# Reading a nanobody interface on an ArsC family protein

The target is an ArsC family transcriptional regulator from Chlamydiia, possibly a single domain of it.

Target sequence: MKLYVYDKCSTCKKAISFLKRIECEVIIENIKKNPPTEDELFAMLTFFNGNKKKLINTSGLLYKELNLKEKIETMETKELISLLSKNGMLIKRPFLISQNRGLVGFKEEEWQQFFKPKLRP

The binder is a nanobody with this starting sequence: QVQLQESGGGLVQAGGSLRLSCAASERISSFKVMGWFRQAPGREREFLAQIRISNGGTYYAESVKDRTTISRDNAKNTVYLEMNNLNADDTGIYFCAAAYVITSGDESFYDYWGQGTQVTVSS

Predicted starting complex, target first:
Amino acid sequence: MKLYVYDKCSTCKKAISFLKRIECEVIIENIKKNPPTEDELFAMLTFFNGNKKKLINTSGLLYKELNLKEKIETMETKELISLLSKNGMLIKRPFLISQNRGLVGFKEEEWQQFFKPKLRP
Amino acid sequence: QVQLQESGGGLVQAGGSLRLSCAASERISSFKVMGWFRQAPGREREFLAQIRISNGGTYYAESVKDRTTISRDNAKNTVYLEMNNLNADDTGIYFCAAAYVITSGDESFYDYWGQGTQVTVSS
């Protein structure tokens, strides 16, 4: 399991603290220096049923400079994935990914549900 | 409250080897990883090597992986760095660091740092 974060991001620090509390072993990556790979980004997009907006940091400067709000609906998936893999600050963070599931952003309740054991009948 | 103390620095001849030690004030099994970094004057600190304390798994910076070994001795609460075939570019302050998370060598995720030990490579 990998967690992509920005080291100056307070929300990312909350995610790291959450994982420490539940003793979850993850590999931490700097999302700016080592963004998620194209394969990881495709996987995350699949986990969110193709919802491109879920992967994108819409509050960042680069999002505005590239005018992505107007382009994202018509941009091909492969083109978007390539753009994100080269520009880690465009990617919504924290970015938590494993082989079969993932999360973007940090909300305590959402993360608790993600790590909650399956309920038994 | 964790203290890390590096030792084994000093003057080394070009082509020679260094062996540094980092002693921790607590059991090193409390960390996920320990690593070594270095800083030449006027340059940014650079990652050299990291070891996962639980299983001894190692990770090296590409620039030094062919001549560098990181190891640990849990009983002595100590991590070691060996580097061979030294040259003038290896001169700098060498830092030991420890982290509660596993990282791929990014210094911003290391929690504790030693004071550093000077290594000077002469011709």

Numbering runs sequentially along each chain, without an antibody scheme. The target's site spans helix residues I16, L19 and K20, strand residues V5 and I27 to N30, and loop residues including D7, E25 and K33. The binder meets it mainly through CDR3.

All structures and binding changes here are computed, and none is confirmed by measurement. Every swap is in the binder, and each variant is compared with the template, the best design so far.

## S54R + V101I + I102Q

S54 in CDR2 has no steady partner. In CDR3, V101 rests against target K20 and I28, while I102 lies against target E25 and forms a backbone-to-backbone hydrogen bond with I28. How would these swaps shift binding?

Result: It is predicted to weaken. No reliable bound arrangement emerges, and the loss cannot be assigned to any one swap.

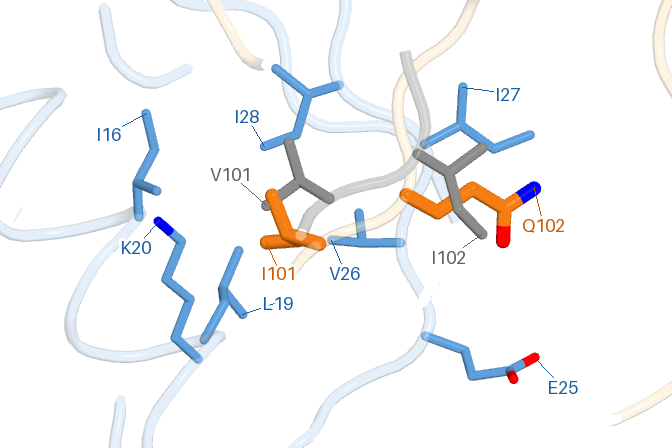
V101I and I102Q near target K20, E25 and I28, with old side chains gray, new ones orange and target residues blue. Throughout, dashed lines are the polar contacts of just the one model drawn; some don't hold up in repeat predictions, and the text doesn't count them.

## V101I

This swap alone adds a methylene group to the valine lying against target K20 and I28. Would the variant bind better or worse than the template?

Result: Worse, by prediction. Isoleucine preserves the hydrophobic, branched character, yet the binder's placement becomes uncertain, leaving no contacts to explain the drop.

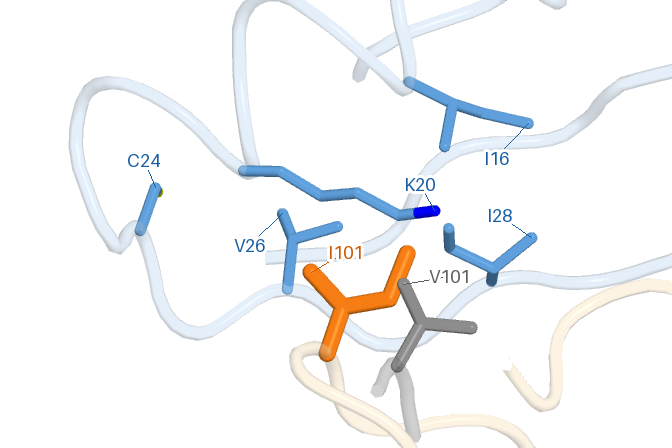
V101I near target I16, K20 and I28.

## Y100R + I102T + S104T

In CDR3, Y100 grazes target K20, I102 meets target E25 and the I28 backbone, and S104 hydrogen-bonds to target E29. Is this variant a weaker or stronger partner?

Result: Weaker, the modelling suggests, with no dependable binding geometry. Arginine near the target's lysine could be repulsive, though either threonine might also contribute.

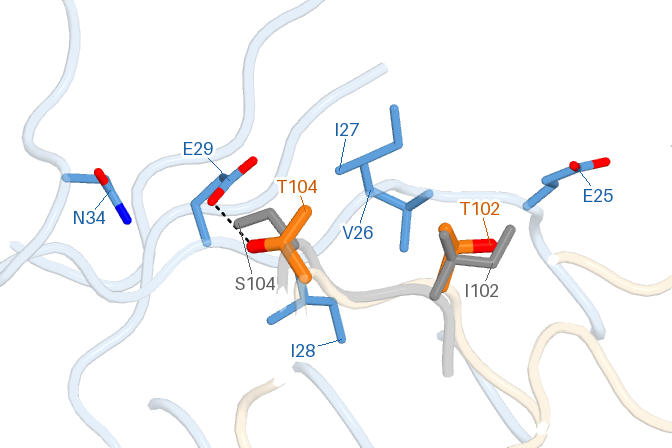
I102T and S104T along target E25 to E29.

## I102N + S104N + D106E

I102 and S104 sit along the target stretch from E25 to E29. D106, also in CDR3, hydrogen-bonds to target N30 and forms a salt bridge with target K33. Do these swaps enhance binding?

Result: No, they are expected to reduce it, and the complex is poorly defined. Glutamate keeps the charge but reaches farther, so spacing may matter, although the asparagines cloud that inference.

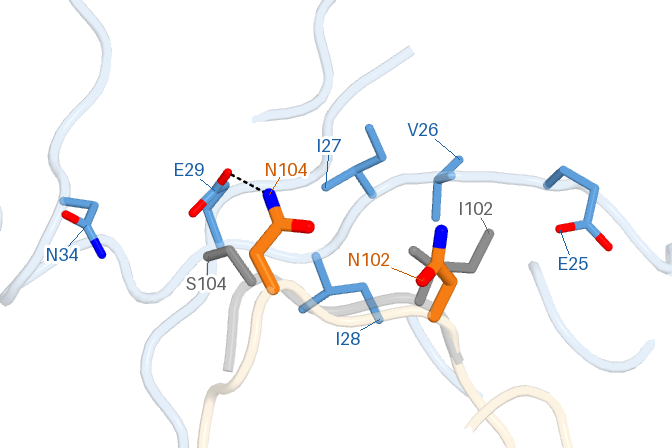
I102N and S104N near target E25, I28 and E29.

## V101Q + S108F + D111E

Within CDR3, V101 leans on target K20 and I28, S108 sits against target D7, and D111 brushes target K20. Do these swaps damage the interface?

Result: Yes, predicted binding suffers, and no trustworthy placement is found. Glutamine may be too polar beside target I28, or phenylalanine too bulky beside D7.

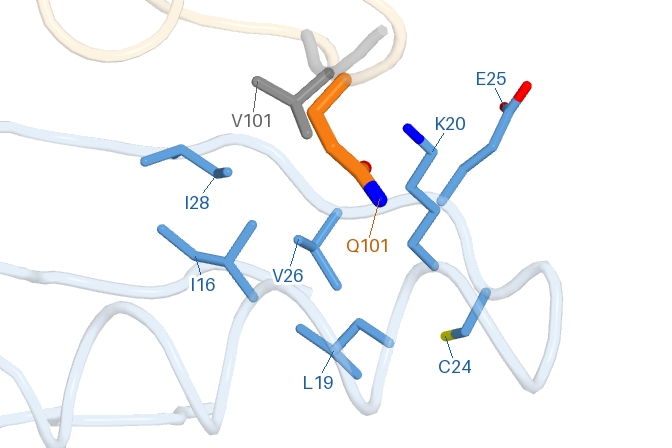
V101Q near target L19, K20 and I28.

## I102Q

On its own, this swap puts a polar amide where isoleucine meets target E25 and bonds through its backbone to I28. Does binding get worse or better?

Result: Worse, most likely, as the prediction settles on no clear complex. Glutamine can make the same backbone bond in principle, so the reason is unclear.

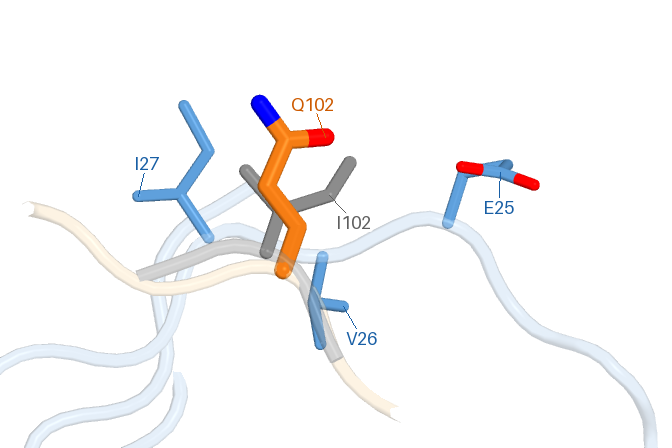
I102Q beside target E25, V26 and I27.

## R52E + Y100H + I102V

R52 in CDR2 forms a salt bridge with target E25, which I102 also touches. Y100 only skims target K20. What would happen to binding?

Result: It is expected to weaken, and the binder's position is unresolved. Replacing a salt bridge with two facing negative charges is a plausible cause, but that swap is not isolated.

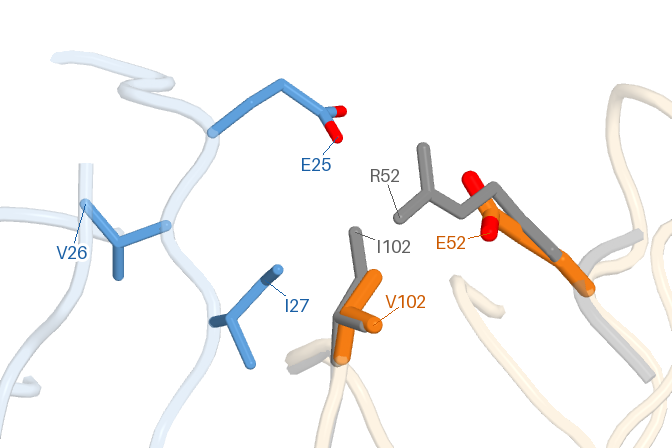
R52E and I102V near target E25, V26 and I27.

## R52K + T103E

R52 pairs with target E25, and T103 in CDR3 makes slight contact with target I28. Would this variant be a better or worse one to order than the template?

Result: Worse, with lower predicted binding and no convincing docking. Lysine keeps the charge but lacks arginine's broad hydrogen-bonding tip, and the added glutamate may be unwelcome near an already acidic stretch.

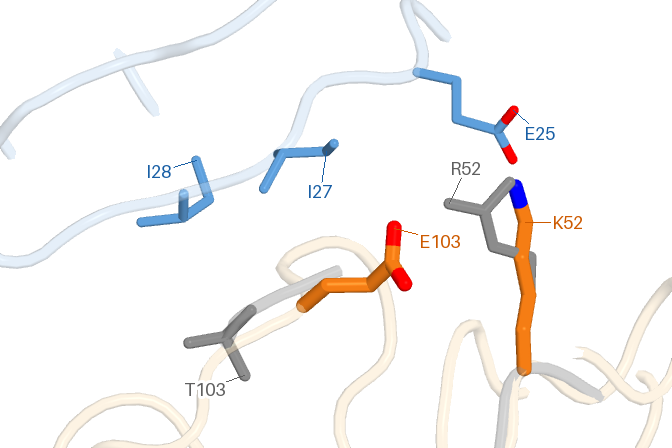
R52K and T103E near target E25, I27 and I28, with the variant laid onto the earlier design's pose.

## S54R + S108A

S54 lacks a lasting target contact, and S108 rests against target D7. Is the variant a weaker or stronger partner?

Result: Stronger, according to the prediction. R54 lightly touches target E23 and A108 still meets D7, although binder K32 loses its salt bridge to target E25. Extra positive charge may suit this acidic loop, and alanine stays compact beside D7, but neither swap can take sole credit. Both are carried into the template.

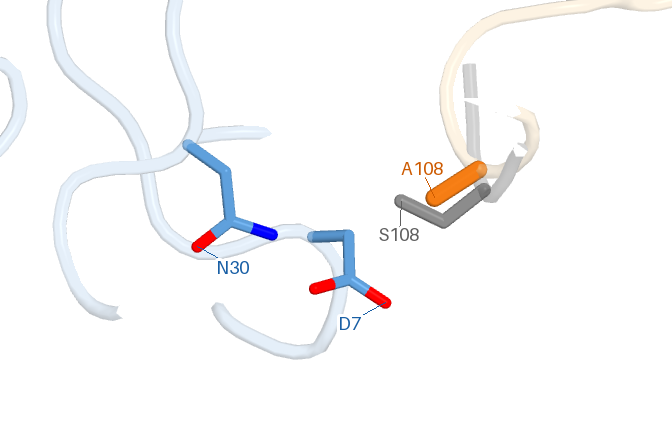
S108A near target D7 and N30.

## V101I on the S54R + S108A template

V101 still lies against target K20 and I28. Does isoleucine enhance binding in this background?

Result: No, predicted binding falls sharply, and the complex cannot be placed reliably. As in the starting design, the swap is unfavorable alone, with no contacts to show why.

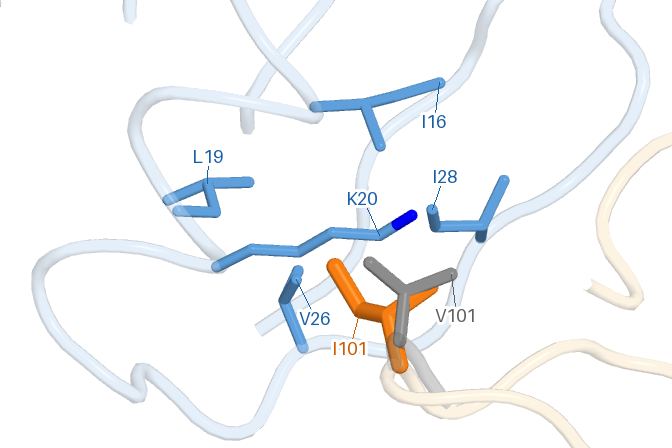
V101I near target I16, L19, K20 and I28.

## V101I + I102Q + T103N

V101 contacts target K20 and I28. I102 contacts target E25 and the I28 backbone, and T103 grazes target I28. Does changing all three harm the interface?

Result: No, it is predicted to benefit. I101 reaches target I16 as well as K20 and I28, while binder F109 gives up a contact with I16. Q102 keeps the backbone bond and lies against target I27 instead of E25. N103 brushes target I27 and I28.

V101I and I102Q each fare worse alone, and also together with S54R. The present design differs from that combination only by T103N and S108A, so one or both may let the loop accommodate the other changes. All three swaps join the template.

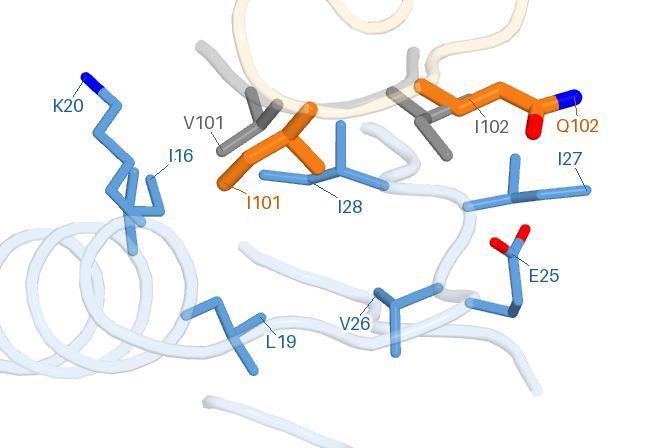
V101I and I102Q near target I16, K20, I27 and I28.

## I101A + Q102L + N103I

I101 nestles against target I16, K20 and I28. Q102 meets target I27 and the I28 backbone, and N103 skims both residues. Does binding get worse or better?

Result: Much worse, by prediction, with no well-defined complex. Alanine probably leaves the hydrophobic patch underfilled, though the other two swaps may share responsibility.

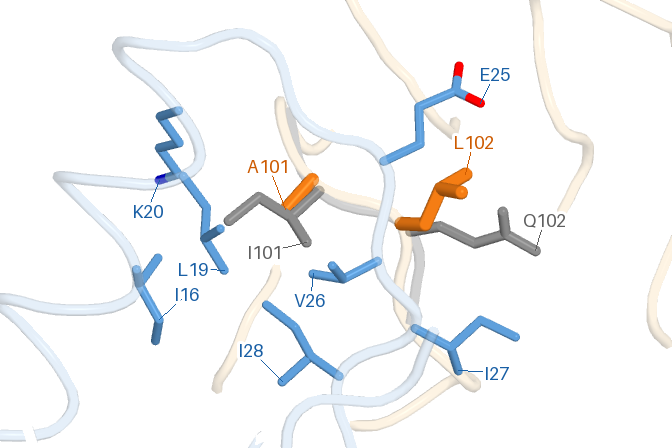
I101A and Q102L near target I16, K20, I27 and I28.

## K32Q

In the current template, K32 in CDR1 forms a salt bridge with target E23. How would a neutral glutamine shift binding?

Result: It would likely weaken, the modelling indicates. Q32 hydrogen-bonds to the backbone of target C24, and binder I101 gains contact with target L19. These additions apparently do not repay the lost charge pair, suggesting that the acidic loop prefers a positive partner.

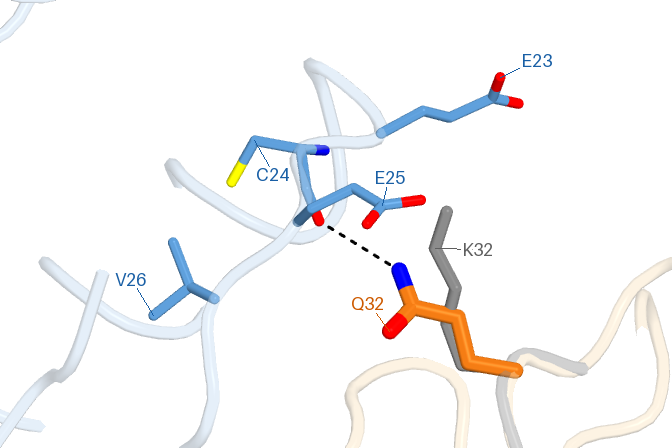
Q32 replacing K32 beside target E23, C24 and E25.

## Y100V

Y100 makes only glancing contact with target K20. Would the valine variant bind better or worse than the template?

Result: Better; predicted binding improves. V100 sits properly against target K20. A compact nonpolar group may fit the lysine's hydrocarbon stem more closely than a large aromatic ring does. This single swap accounts for the gain and enters the template.

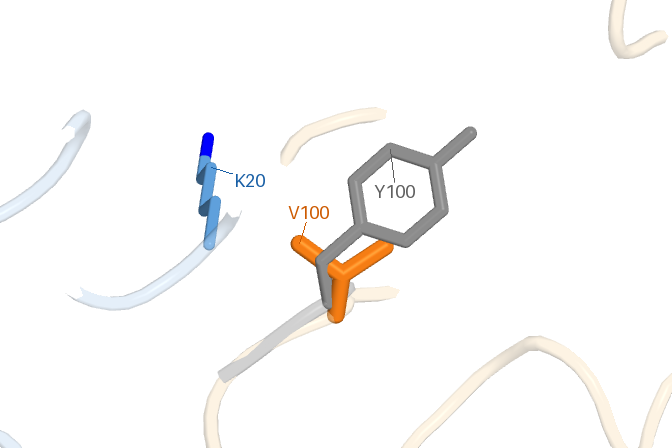
Y100V beside target K20.

## S104Y + D106Y + A108P

S104 hydrogen-bonds to target E29, D106 engages target N30 and K33, and A108 rests against target D7. Is this variant a weaker or stronger partner?

Result: Far weaker, the prediction suggests, and its position on the target is uncertain. The tyrosines replace small polar groups and remove the charge that pairs with K33, while proline restricts the backbone. Any of these could disrupt the loop.

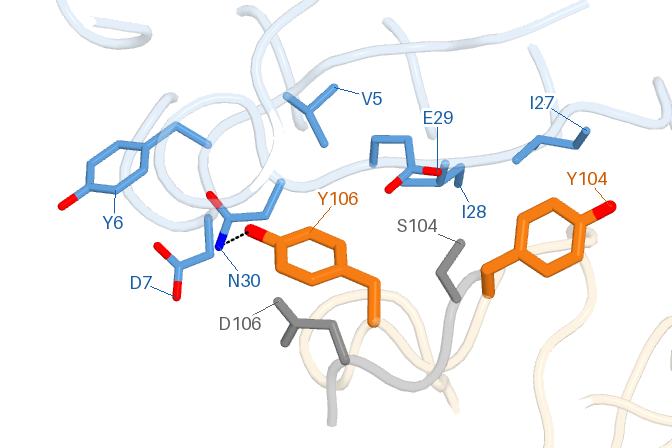
S104Y and D106Y near target D7, E29 and N30.

## V100I + D106L

V100 lies against target K20, and D106 has a hydrogen bond to target N30 and a salt bridge to K33. Do these swaps enhance binding?

Result: No, computed binding drops steeply, with no credible bound arrangement. Leucine can make neither of aspartate's polar interactions, which is a likely cause, though V100I may contribute.

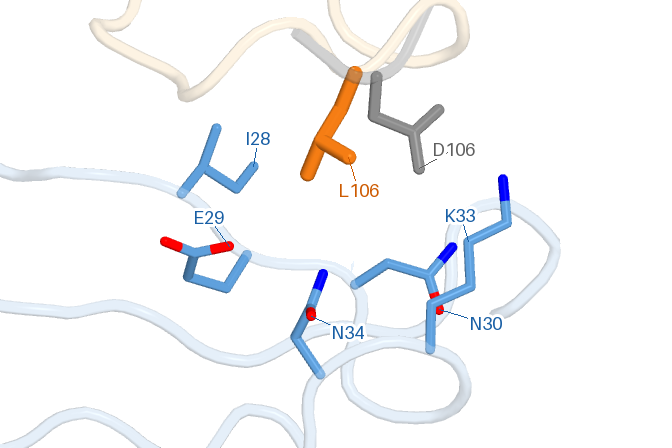
D106L near target N30 and K33, with the variant laid onto the earlier design's pose.

## The best design

The best design carries S54R + Y100V + V101I + I102Q + T103N + S108A. It is predicted to bind far better than the start, with moderate confidence in the modelled interface.

Final sequence: QVQLQESGGGLVQAGGSLRLSCAASERISSFKVMGWFRQAPGREREFLAQIRIRNGGTYYAESVKDRTTISRDNAKNTVYLEMNNLNADDTGIYFCAAAVIQNSGDEAFYDYWGQGTQVTVSS

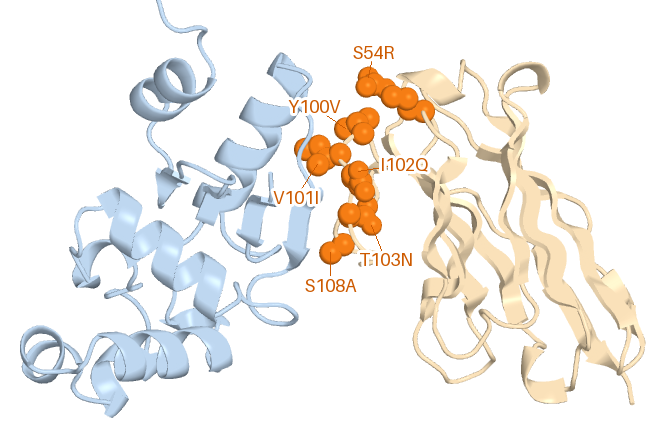
The whole final complex, with the target pale blue, the binder pale orange and side chains that differ from the start as orange spheres.

## What this target wants

The predictions favor positive side chains facing the target's acidic loop. Binder K32, R52 and R54 all form salt bridges with target E25 in the final model, although K32 and R54 meet E23 in earlier ones.

In CDR3, they favor compact valine at 100 against target K20, where binder D111 adds a salt bridge. A branched hydrophobic residue at 101 covers target K20 and I28, and the backbone of 102 bonds to I28. I101 and Q102 are favored only as a set with N103, on a template containing R54 and A108.

Farther along, the favored design keeps small polar S104 for target E29, acidic D106 for target N30 and K33, and small A108 beside target D7. Aromatic F109, never varied, spans target V5, D7 and I28 to N30.

The predictions argue against removing positive charge at 32 and against making V101I or I102Q alone. Variants that replace R52 or D106, or enlarge 104 or 108, also fare worse, though always with other swaps present.